Editing an antibody Fv against a HicB-like antitoxin

The target was a HicB-like antitoxin domain-containing protein from Hyphomicrobiales: MNYAIALIHEENGSFGISFPDFPGCISTASTIDEVIAKGGQALALHVEGMMEDGKTLPHLRGVRELRADPEMADWFEDATVAAIGVDLPKRVVRINISIDQGLLERIDRTAKALGQSRSAFLADAAKLHIADN

The starting Fv (heavy H: and light L:, each numbered sequentially; unprefixed residues are the target's) was: VH: QVQLVQSGAEVKKPGASVKVSCKASGYTFTKYNITWVRQAPGQGLEWMGWIYPKRDKTNYAQRLQGRVTMTTDTSTSTAYMELRSLRSDDTAVYYCARGHPFLGIQPNSPFGPWGQGTLVTVSS VL: DIQMTQSPSSLSASVGDRVTITCRASQSVYKVLNWYQQKPGKAPKLLISAADFLQSGVPSRFSGSGSGTDFTLTISSLQPDDFATYYCQQNYGGTSTFGQGTKLEIK

A model of the two together, with the target as the first chain:
């Protein structure tokens, strides 16, 4: 479960919710309870639509990072800040690397002996190195 | 209550300029965008651009870029739209509108309330 | 720019009829779609924001639906005060575009 920062604004007895990291993901309701519920539903559908369209999901920024963004800072004025839960599908990211051919051959041989793909071997090795540092 | 009151009708010749004013009241002027929309006789609505008074930030429709200037005077809560090098197809009713209060300062807010409109006639 | 296409361009209907007006965007505008009513000589009036949120003071016979590229305004039982021109408007991405309008006339 990830959390996206939402901003809630009130005017004339109605509430709007927006998500700075998901431009266009908005909802409007008559009460704050309703707008939070509709906002969560809108966010889930918005993420689903982005995935169906093959779009890259954004980095979810925290309040501190968002307040530091000059384009977002004014948006916090008179806002109620909420953290809204969203399920972001786990995604494999394709990367390109340059590696010594001889090392790559050794990687492939070792991965095969362990019953792993090249990608699984490299990911496991990176996890171990990250954990030791 | 929120009100936007525009300046009166104008008649101009081709090549001239026009500056339409929009005086706002009933809210904190700097917290919302002012958007300008025009409507030629018998035609639909055409977005011209917006201005955000707090930061003096503007965004203009591409086909009007270079001919339009939007400004504000925060001491009088008044927005201005100036259109230069007028042509006969610039004849229209020009509206100002506030960005909708739910989203406030974002350009993706709905428009309202609107000013009463200002007819600008460009004829030789 | 995101183009907005309304259908139909004009419509004749009788009091009591159910009326449906559609709006299609050239690319997704998510739910950032508004509906306005305009009567001759008057500024547009906001009816619906965020595709489906009815504005205060707007009769409940008006409703909106849709997301992405396809949107609908429905008047469930047409009243004499509803004869006007209707516009959809996308406001996604910092610029705005209106549909060409739908003129609703008395049959």
């Amino acid at each position: 479960m990830n959390y996206a920062i939402a901003l809630i604004h009130e005017e004339n007895g109605s509430f709007g919710i927006s998500f700075p990291d998901f431009p266009g993901c908005i909802s409007t309701a008559s009460t704050i309870d309703e707008v939070i519920a509709k906002g969560g539903q809108a966010l889930a559908l918005h993420v689903e639509g982005m995935m169906e369209d093959g779009k890259t999901l954004p980095h979810l920024r925290g309040v501190r990072e968002l307040r530091a963004d000059p384009e977002m800072a004014d948006w916090f004025e008179d806002a109620t800040v909420a953290a809204i839960g969203v399920d972001l599908p786990k995604r494999v990211v394709r990367i390109n690397i340059s590696i010594d051919q001889g090392l790559l051959e050794r990687i492939d041989r070792t991965a095969k002996a362990l019953g792993q793909s090249r990608s699984a071997f490299l990911a496991d090795a990176a996890k171990l190195h990250i954990a030791d540092n | 209550q929120v009100q936007l009151v525009q300046s009166g009708a104008e008649v101009k010749k081709p090549g001239a300029s026009v500056k339409v004013s929009c005086k706002a009241s009933g809210y904190t002027f700097t917290k919302y965008n002012i958007t300008w929309v025009r409507q030629a006789p018998g035609q639909g609505l055409e977005w011209m651009g917006w201005i955000y008074p707090k930061r003096d930030k503007t965004n203009y429709a591409q086909r009007l870029q270079g001919r339009v200037t939007m400004t504000t005077d925060t001491s009088t809560s008044t927005a201005y739209m100036e259109l230069r090098s007028l042509r006969s197809d610039d004849t229209a009713v020009y509206y100002c509108a506030r960005g909708h209060p739910f989203l406030g300062i974002q350009p993706n807010s709905p428009f309202g309330p609107w000013g009463q409109g200002t007819l600008v006639t460009v004829s030789s | 720019d995101i183009q907005m296409t309304q259908s139909p361009s004009s419509l004749s209907a009788s009091v009591g009829d159910r009326v449906t007006i559609t709006c299609r965007a050239s690319q997704s505008v998510y739910k950032v779609l508004n509906w306005y009513q305009q009567k001759p000589g008057k500024a547009p009036k906001l009816l619906i924001s965020a595709a489906d949120f009815l504005q205060s003071g707007v009769p409940s016979r008006f409703s909106g639906s849709g997301s992405g590229t396809d949107f609908t305004l429905t008047i469930s039982s047409l009243q004499p005060d509803d004869f006007a021109t209707y516009y959809c408007q996308q406001n996604y991405g910092g610029t705005s575009t209106f549909g060409q309008g739908t003129k609703l006339e008395i049959k």

All structures and binding outcomes here were computed, not measured.

1. The first variant combined H:Arg55Asp, H:Arg98Val and L:Tyr92Leu. The arginines, in CDR-H2 and CDR-H3, had formed salt bridges with Asp74 and Glu11, respectively, and the CDR-L3 tyrosine had rested on Pro23 and Gly24. Predicted affinity decreased. Both bridges vanished and the leucine only grazed the target loop. Removing positive charge from an acidic surface probably contributed.

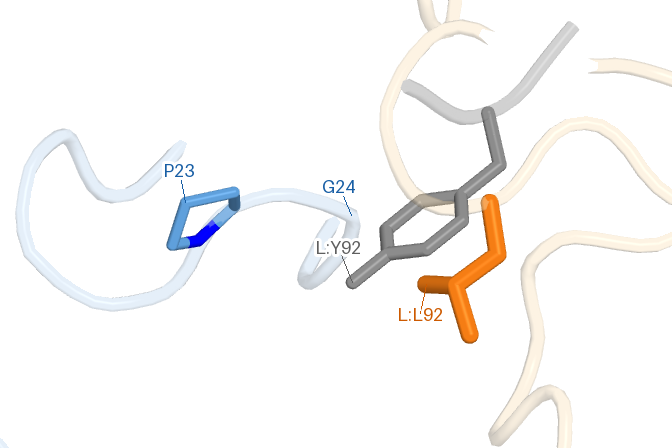
L:Tyr92Leu beside Pro23 and Gly24, with the old side chain gray, the new one orange and target residues blue. In every panel, a dashed line is a polar contact in that particular model; the description keeps to bonds found in a majority of the models.

2. Next came H:Leu103Ala in CDR-H3, L:Tyr30Leu in CDR-L1 and L:Ala50Gln in CDR-L2. H:Leu103 and L:Ala50 had touched Ile26, while L:Tyr30 had met His46 and hydrogen-bonded to Lys55. The result was a predicted loss. The binder settled differently, with the glutamine bonding to the Ile26 backbone and L:Leu30 lying against Met50, Asp53 and Lys55. These contacts may not have repaid the lost tyrosine bond and the smaller side chain at H:103.

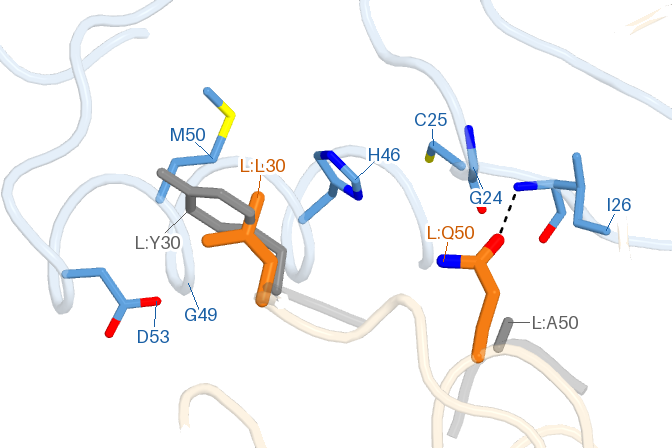
L:Tyr30Leu and L:Ala50Gln near Ile26, His46, Met50 and Asp53, with the old binder overlaid on the new pose.

3. L:Val32Phe enlarged a CDR-L1 residue that had sat against Gly24 and Ile26. This variant ranked worse. The ring also reached Cys25 and His46, but L:Tyr30 traded its Lys55 bond for backbone bonds, and L:Ala50 left Ile26. The added bulk seemed to disturb its neighbors despite touching more of the target.

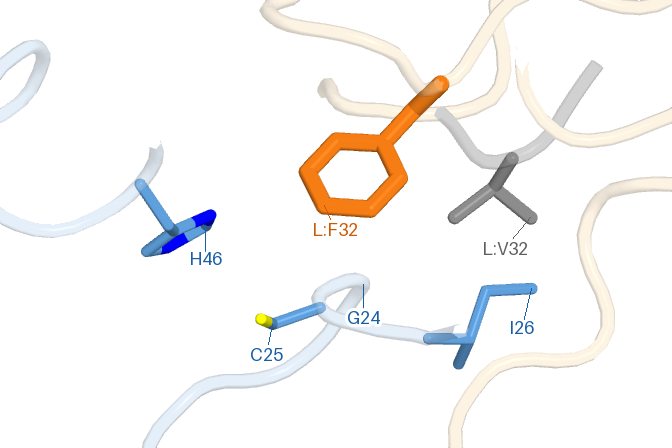
L:Val32Phe with Gly24, Cys25, Ile26 and His46.

4. L:Val32Tyr placed another ring at that position, alongside H:Lys31Ser in CDR-H1 and H:Tyr52Lys in CDR-H2. H:Lys31 had paired with Asp78, and H:Tyr52 had leaned on and hydrogen-bonded to Asp74. Predicted binding was far weaker. The complex could not be modeled reliably, so crowding at L:32 and the loss of acid-binding groups remained only possible causes.

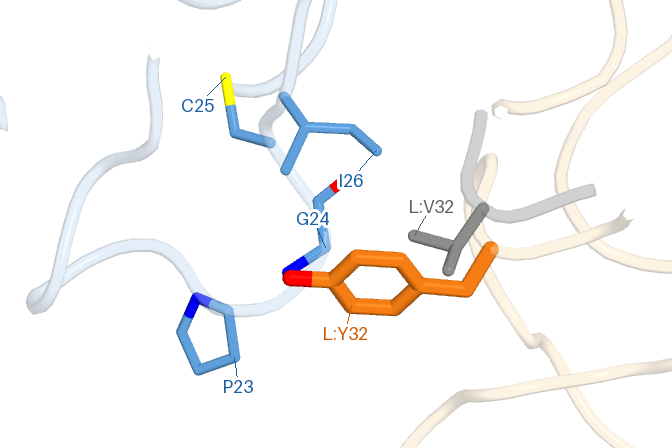
L:Val32Tyr near Pro23, Gly24, Cys25 and Ile26.

5. H:Lys54Asn and H:Gly104Ser were tried with L:Tyr92Leu. The CDR-H2 lysine had bridged Asp74 and Glu77, the CDR-H3 glycine had no stable contact, and the tyrosine had covered Pro23 and Gly24. A large predicted loss followed. The binder moved, the asparagine and leucine barely reached the target, and the serine found no partner. Losing the lysine's charge was a plausible cost, as was restricting the loop at the glycine.

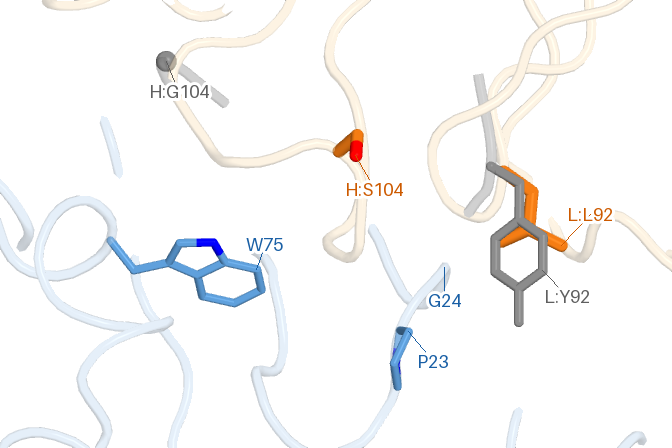
L:Tyr92Leu and H:Gly104Ser with Pro23, Gly24 and Trp75.

6. This variant carried H:Gln106Ser, L:Phe53Met and L:Tyr92Ser. The CDR-H3 glutamine had touched Trp75, the CDR-L2 phenylalanine Ser14, Thr28 and Ala29, and the tyrosine Pro23 and Gly24. Predicted affinity was lower. H:Ser106 still met Trp75, but the methionine only brushed Ser27 and Thr28, and L:Ser92 lost touch. The flat rings had probably covered these small residues better.

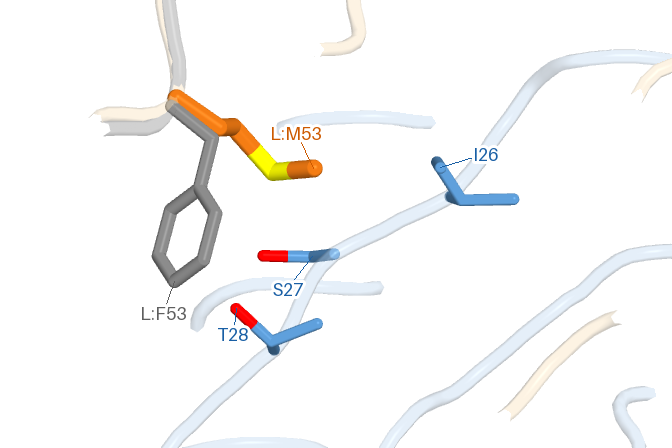
L:Phe53Met near Ile26, Ser27 and Thr28, with the old binder overlaid on the new pose.

7. H:Ile105Pro changed a CDR-H3 residue that had lain against Asp74 and Trp75. It gave a large predicted gain and became the working design. Proline kept the same partners, and H:His100 gained contact with Glu11. So small a change in contacts suggested that proline helped by holding the loop in a suitable shape.

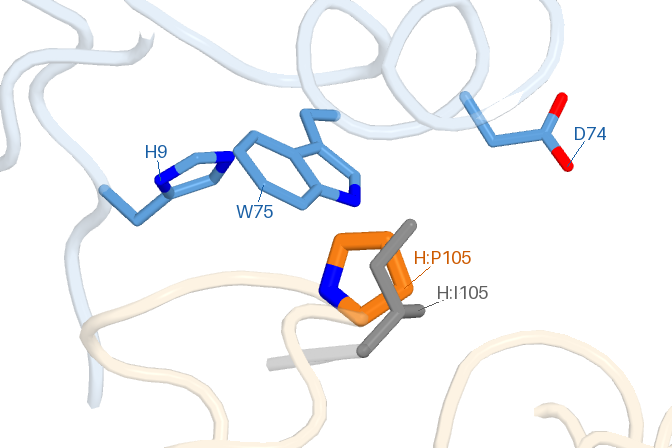
H:Ile105Pro with His9, Asp74 and Trp75.

8. H:Pro101Gln replaced another CDR-H3 proline, which had rested on Glu11. Against the new working design, predicted affinity decreased. The freed backbone hydrogen-bonded to Glu11, as did H:His100, but L:Tyr30 lost its Lys55 bond and L:Ala50 left Ile26. The proline's rigidity may have been worth more than the new bonds.

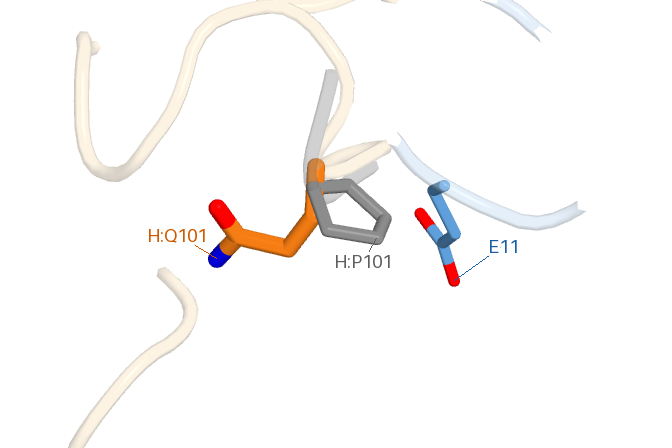
H:Pro101Gln beside Glu11.

9. H:Arg55Asn, H:Gln106Tyr and L:Phe53His came together. The arginine had paired with Asp74, the glutamine had bonded to Ser18 and touched Trp75, and the phenylalanine had covered Ser14, Thr28 and Ala29. Predicted binding was essentially unchanged, and the edits were not kept. The tyrosine bonded to the Gly24 backbone, and the histidine bonded along Thr28 to Ser30. These additions perhaps offset the lost salt bridge and Ser18 bond.

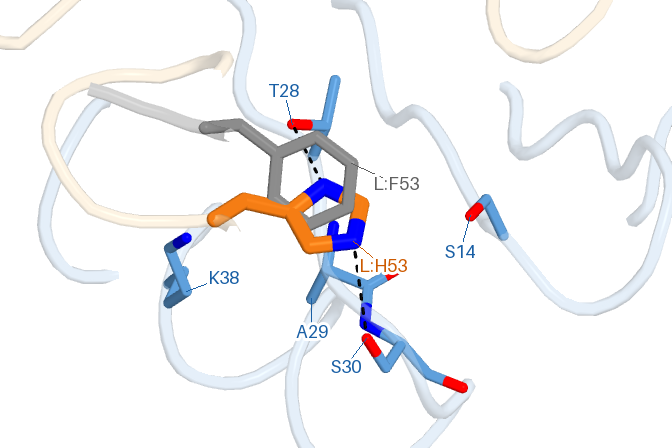
L:Phe53His with Ser14, Thr28, Ala29, Ser30 and Lys38.

10. The next edits were H:Lys31Asn, H:Tyr52Arg and L:Ala50Tyr, at residues that had engaged Asp78, Asp74 and Ile26, respectively. The variant ranked much worse. The arginine bridged to Asp74 and the new tyrosine met Ile26 and Ser27, but the Asp78 bridge disappeared, H:Pro105 left Asp74 and L:Val32 left Ile26. The new side chains may have displaced better-fitting neighbors.

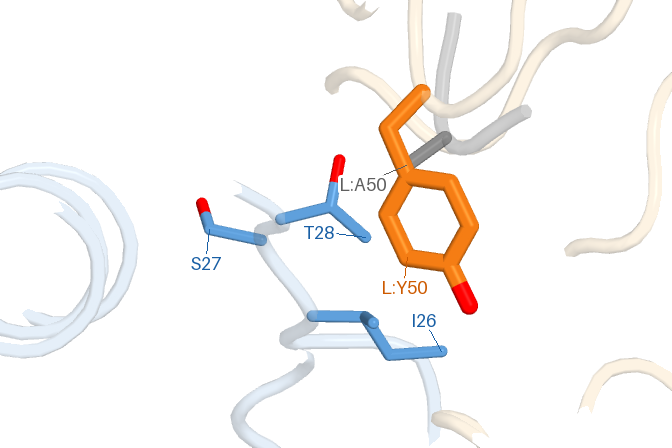
L:Ala50Tyr with Ile26, Ser27 and Thr28.

11. H:Asp56Gly, H:Leu103Phe and L:Lys31Leu were combined. The CDR-H2 aspartate had no lasting contact, the leucine had touched Gly16 and Ile26, and the CDR-L1 lysine had skimmed Gly24 and Ile26. Predicted affinity increased, making this the working design. H:Phe103 spread over Gly16, Ile17, Ile26 and Thr28, and L:Leu31 reached Ala42. Fuller nonpolar coverage and one less negative charge near the target's acids could each have helped.

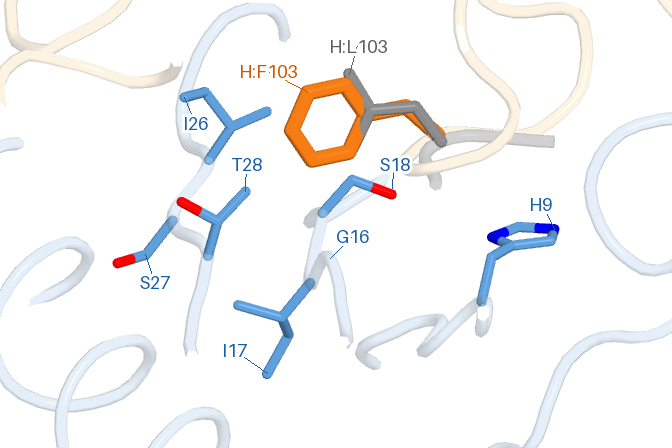
H:Leu103Phe with Gly16, Ile17, Ile26 and Thr28.

12. H:Phe102Tyr and H:Pro105Arg in CDR-H3 joined L:Leu31Trp. The phenylalanine had spanned Glu11, Ser14 to Gly16, and Thr28; the proline had met Asp74 and Trp75, and the leucine Ala42. Predicted affinity was far lower. The arginine bridged Glu77 and Asp78 but left Trp75, the tyrosine kept only Ser14 and Thr28, and the tryptophan added Leu45 and His46. The new contacts probably could not replace the proline's shaping of the loop.

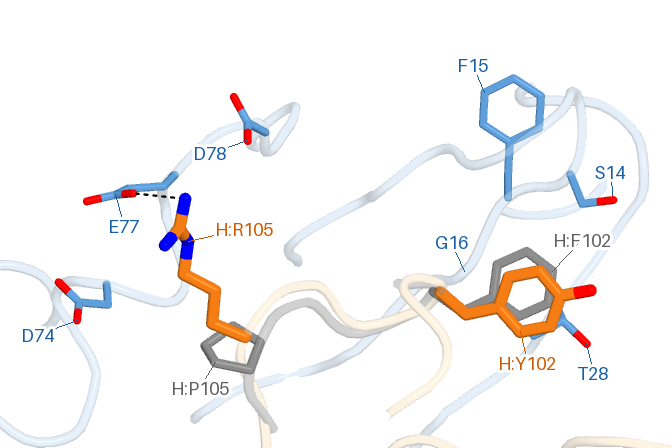
H:Phe102Tyr and H:Pro105Arg with Ser14, Thr28, Asp74, Glu77 and Asp78.

13. H:Tyr52Asn, H:Phe102His and L:Phe53Lys altered aromatic residues that had faced Asp74, the Glu11 to Gly16 region, and Ser14 with Thr28 to Ser30, respectively. This brought a large predicted loss. The histidine retained most of its site, but the asparagine had no partner and the lysine touched only Ser27. L:Asp52 also lost its salt bridge to Lys38. Reduced coverage on both chains was a likely cause.

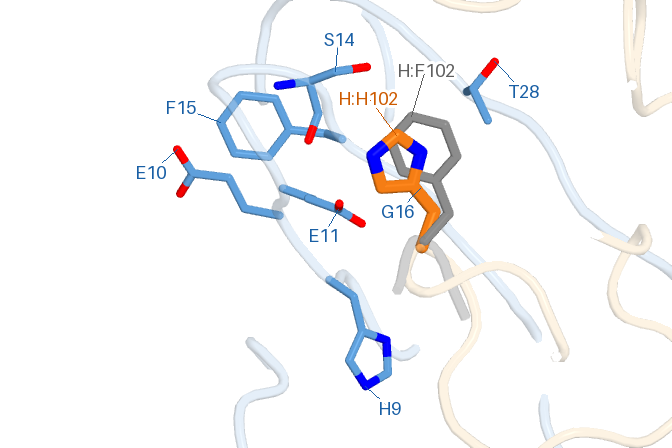
H:Phe102His with Glu11, Ser14, Phe15 and Gly16.

14. This variant joined H:Lys54Arg, H:Phe102Leu and H:Pro110Gly. The lysine had bridged Asp74 and Glu77, the phenylalanine had stretched from Glu11 to Thr28, and the CDR-H3 proline had made no regular contact. Predicted binding was weaker. The arginine kept only Glu77, and the leucine reached Glu10 while leaving Gly16 and Thr28. Glycine may also have loosened the loop's base.

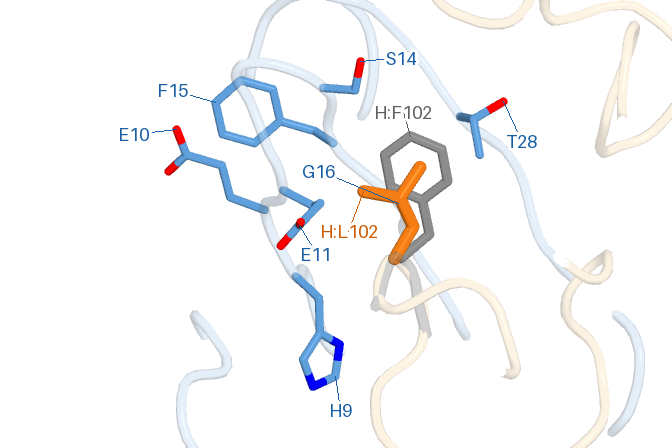
H:Phe102Leu with Glu10, Glu11, Ser14, Phe15, Gly16 and Thr28.

15. H:Phe102Met, H:Pro105Leu and L:Phe53Met replaced ring side chains that had covered the Ser14 strand, Asp74 with Trp75, and Ser14 with Thr28 to Ser30, respectively. Predicted affinity decreased sharply. H:Met102 retained only Thr28, H:Leu105 only Asp74, and L:Met53 only Thr28 and Ala29. Being nonpolar was apparently insufficient without the right shape.

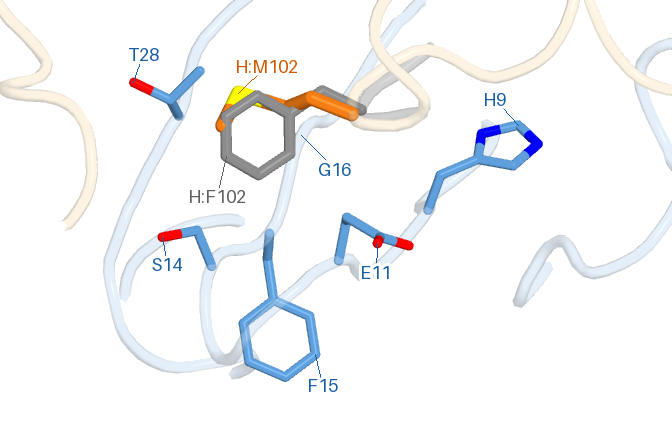
H:Phe102Met with Glu11, Ser14, Phe15, Gly16 and Thr28.

16. H:Lys54Arg returned with H:Phe102Ile and H:Asn108Gln. The lysine and phenylalanine had held the sites described in variant 14, and the CDR-H3 asparagine had only grazed Gly24 and Ile26. Predicted affinity was higher, and this became the working design. The arginine paired with Glu77, the isoleucine covered Ser14 to Gly16, and the glutamine touched Ile26 and bonded to the Gly24 backbone. L:Leu31 and L:Ala50 also met Ile26. Glutamine's longer reach was a plausible benefit, though no edit was isolated.

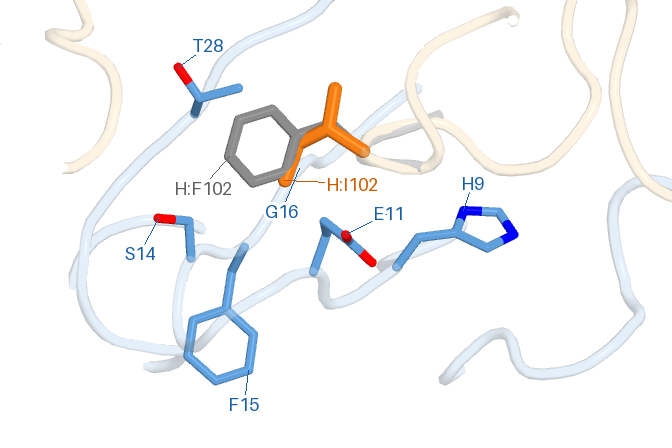
H:Phe102Ile with Ser14, Phe15 and Gly16.

17. H:Arg54Lys was combined with H:Pro101Leu and L:Ser28Pro. The arginine had paired with Glu77, the proline had touched Glu11, and the CDR-L1 serine had no consistent partner. The variant ranked worse. The lysine regained Asp74, the leucine's backbone bonded to Glu11, and L:Pro28 brushed Asp53. The contacts did not explain the decline, although it echoed the earlier removal of H:Pro101.

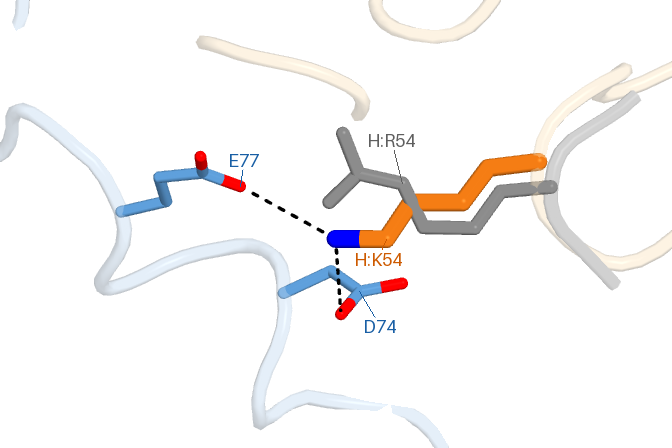
H:Arg54Lys with Asp74 and Glu77.

Variant 16 was the best overall, with predicted binding far stronger than at the start and a confidently modeled interface. It carried H:Lys54Arg, H:Asp56Gly, H:Phe102Ile, H:Leu103Phe, H:Ile105Pro, H:Asn108Gln and L:Lys31Leu: VH: QVQLVQSGAEVKKPGASVKVSCKASGYTFTKYNITWVRQAPGQGLEWMGWIYPRRGKTNYAQRLQGRVTMTTDTSTSTAYMELRSLRSDDTAVYYCARGHPIFGPQPQSPFGPWGQGTLVTVSS VL: DIQMTQSPSSLSASVGDRVTITCRASQSVYLVLNWYQQKPGKAPKLLISAADFLQSGVPSRFSGSGSGTDFTLTISSLQPDDFATYYCQQNYGGTSTFGQGTKLEIK

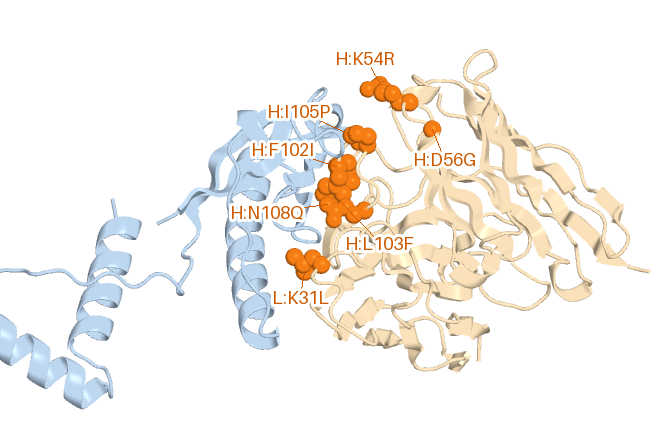
The final complex, with the target pale blue, the binder pale orange and side chains that differ from the start as orange spheres.

The predictions favored positive side chains at H:31, H:54, H:55 and H:57 facing Asp78, Glu77, Asp74 and Glu71, with H:Tyr52 retained beside Asp74. In CDR-H3 they favored prolines at H:101 and H:105, against Glu11 and Trp75, the clearest evidence because each was tested by a single edit. The best design also covered the target strands around Gly16 and Ile26 with nonpolar H:Ile102 and H:Phe103, and reached Ser18 and the Gly24 backbone with glutamines at H:106 and H:108.

On the light chain, the predictions favored compact residues at L:32 and L:50 beside Ile26, a ring at L:53 over Thr28 and Ala29, and tyrosines at L:30 and L:92 facing His46 and Pro23. Most of these preferences came from combined edits and were therefore less certain. The changes to avoid were crowding L:32, replacing the two contacting prolines, and giving up rings or charges without compensation. Extra hydrogen bonds or salt bridges alone did not reliably raise predicted affinity.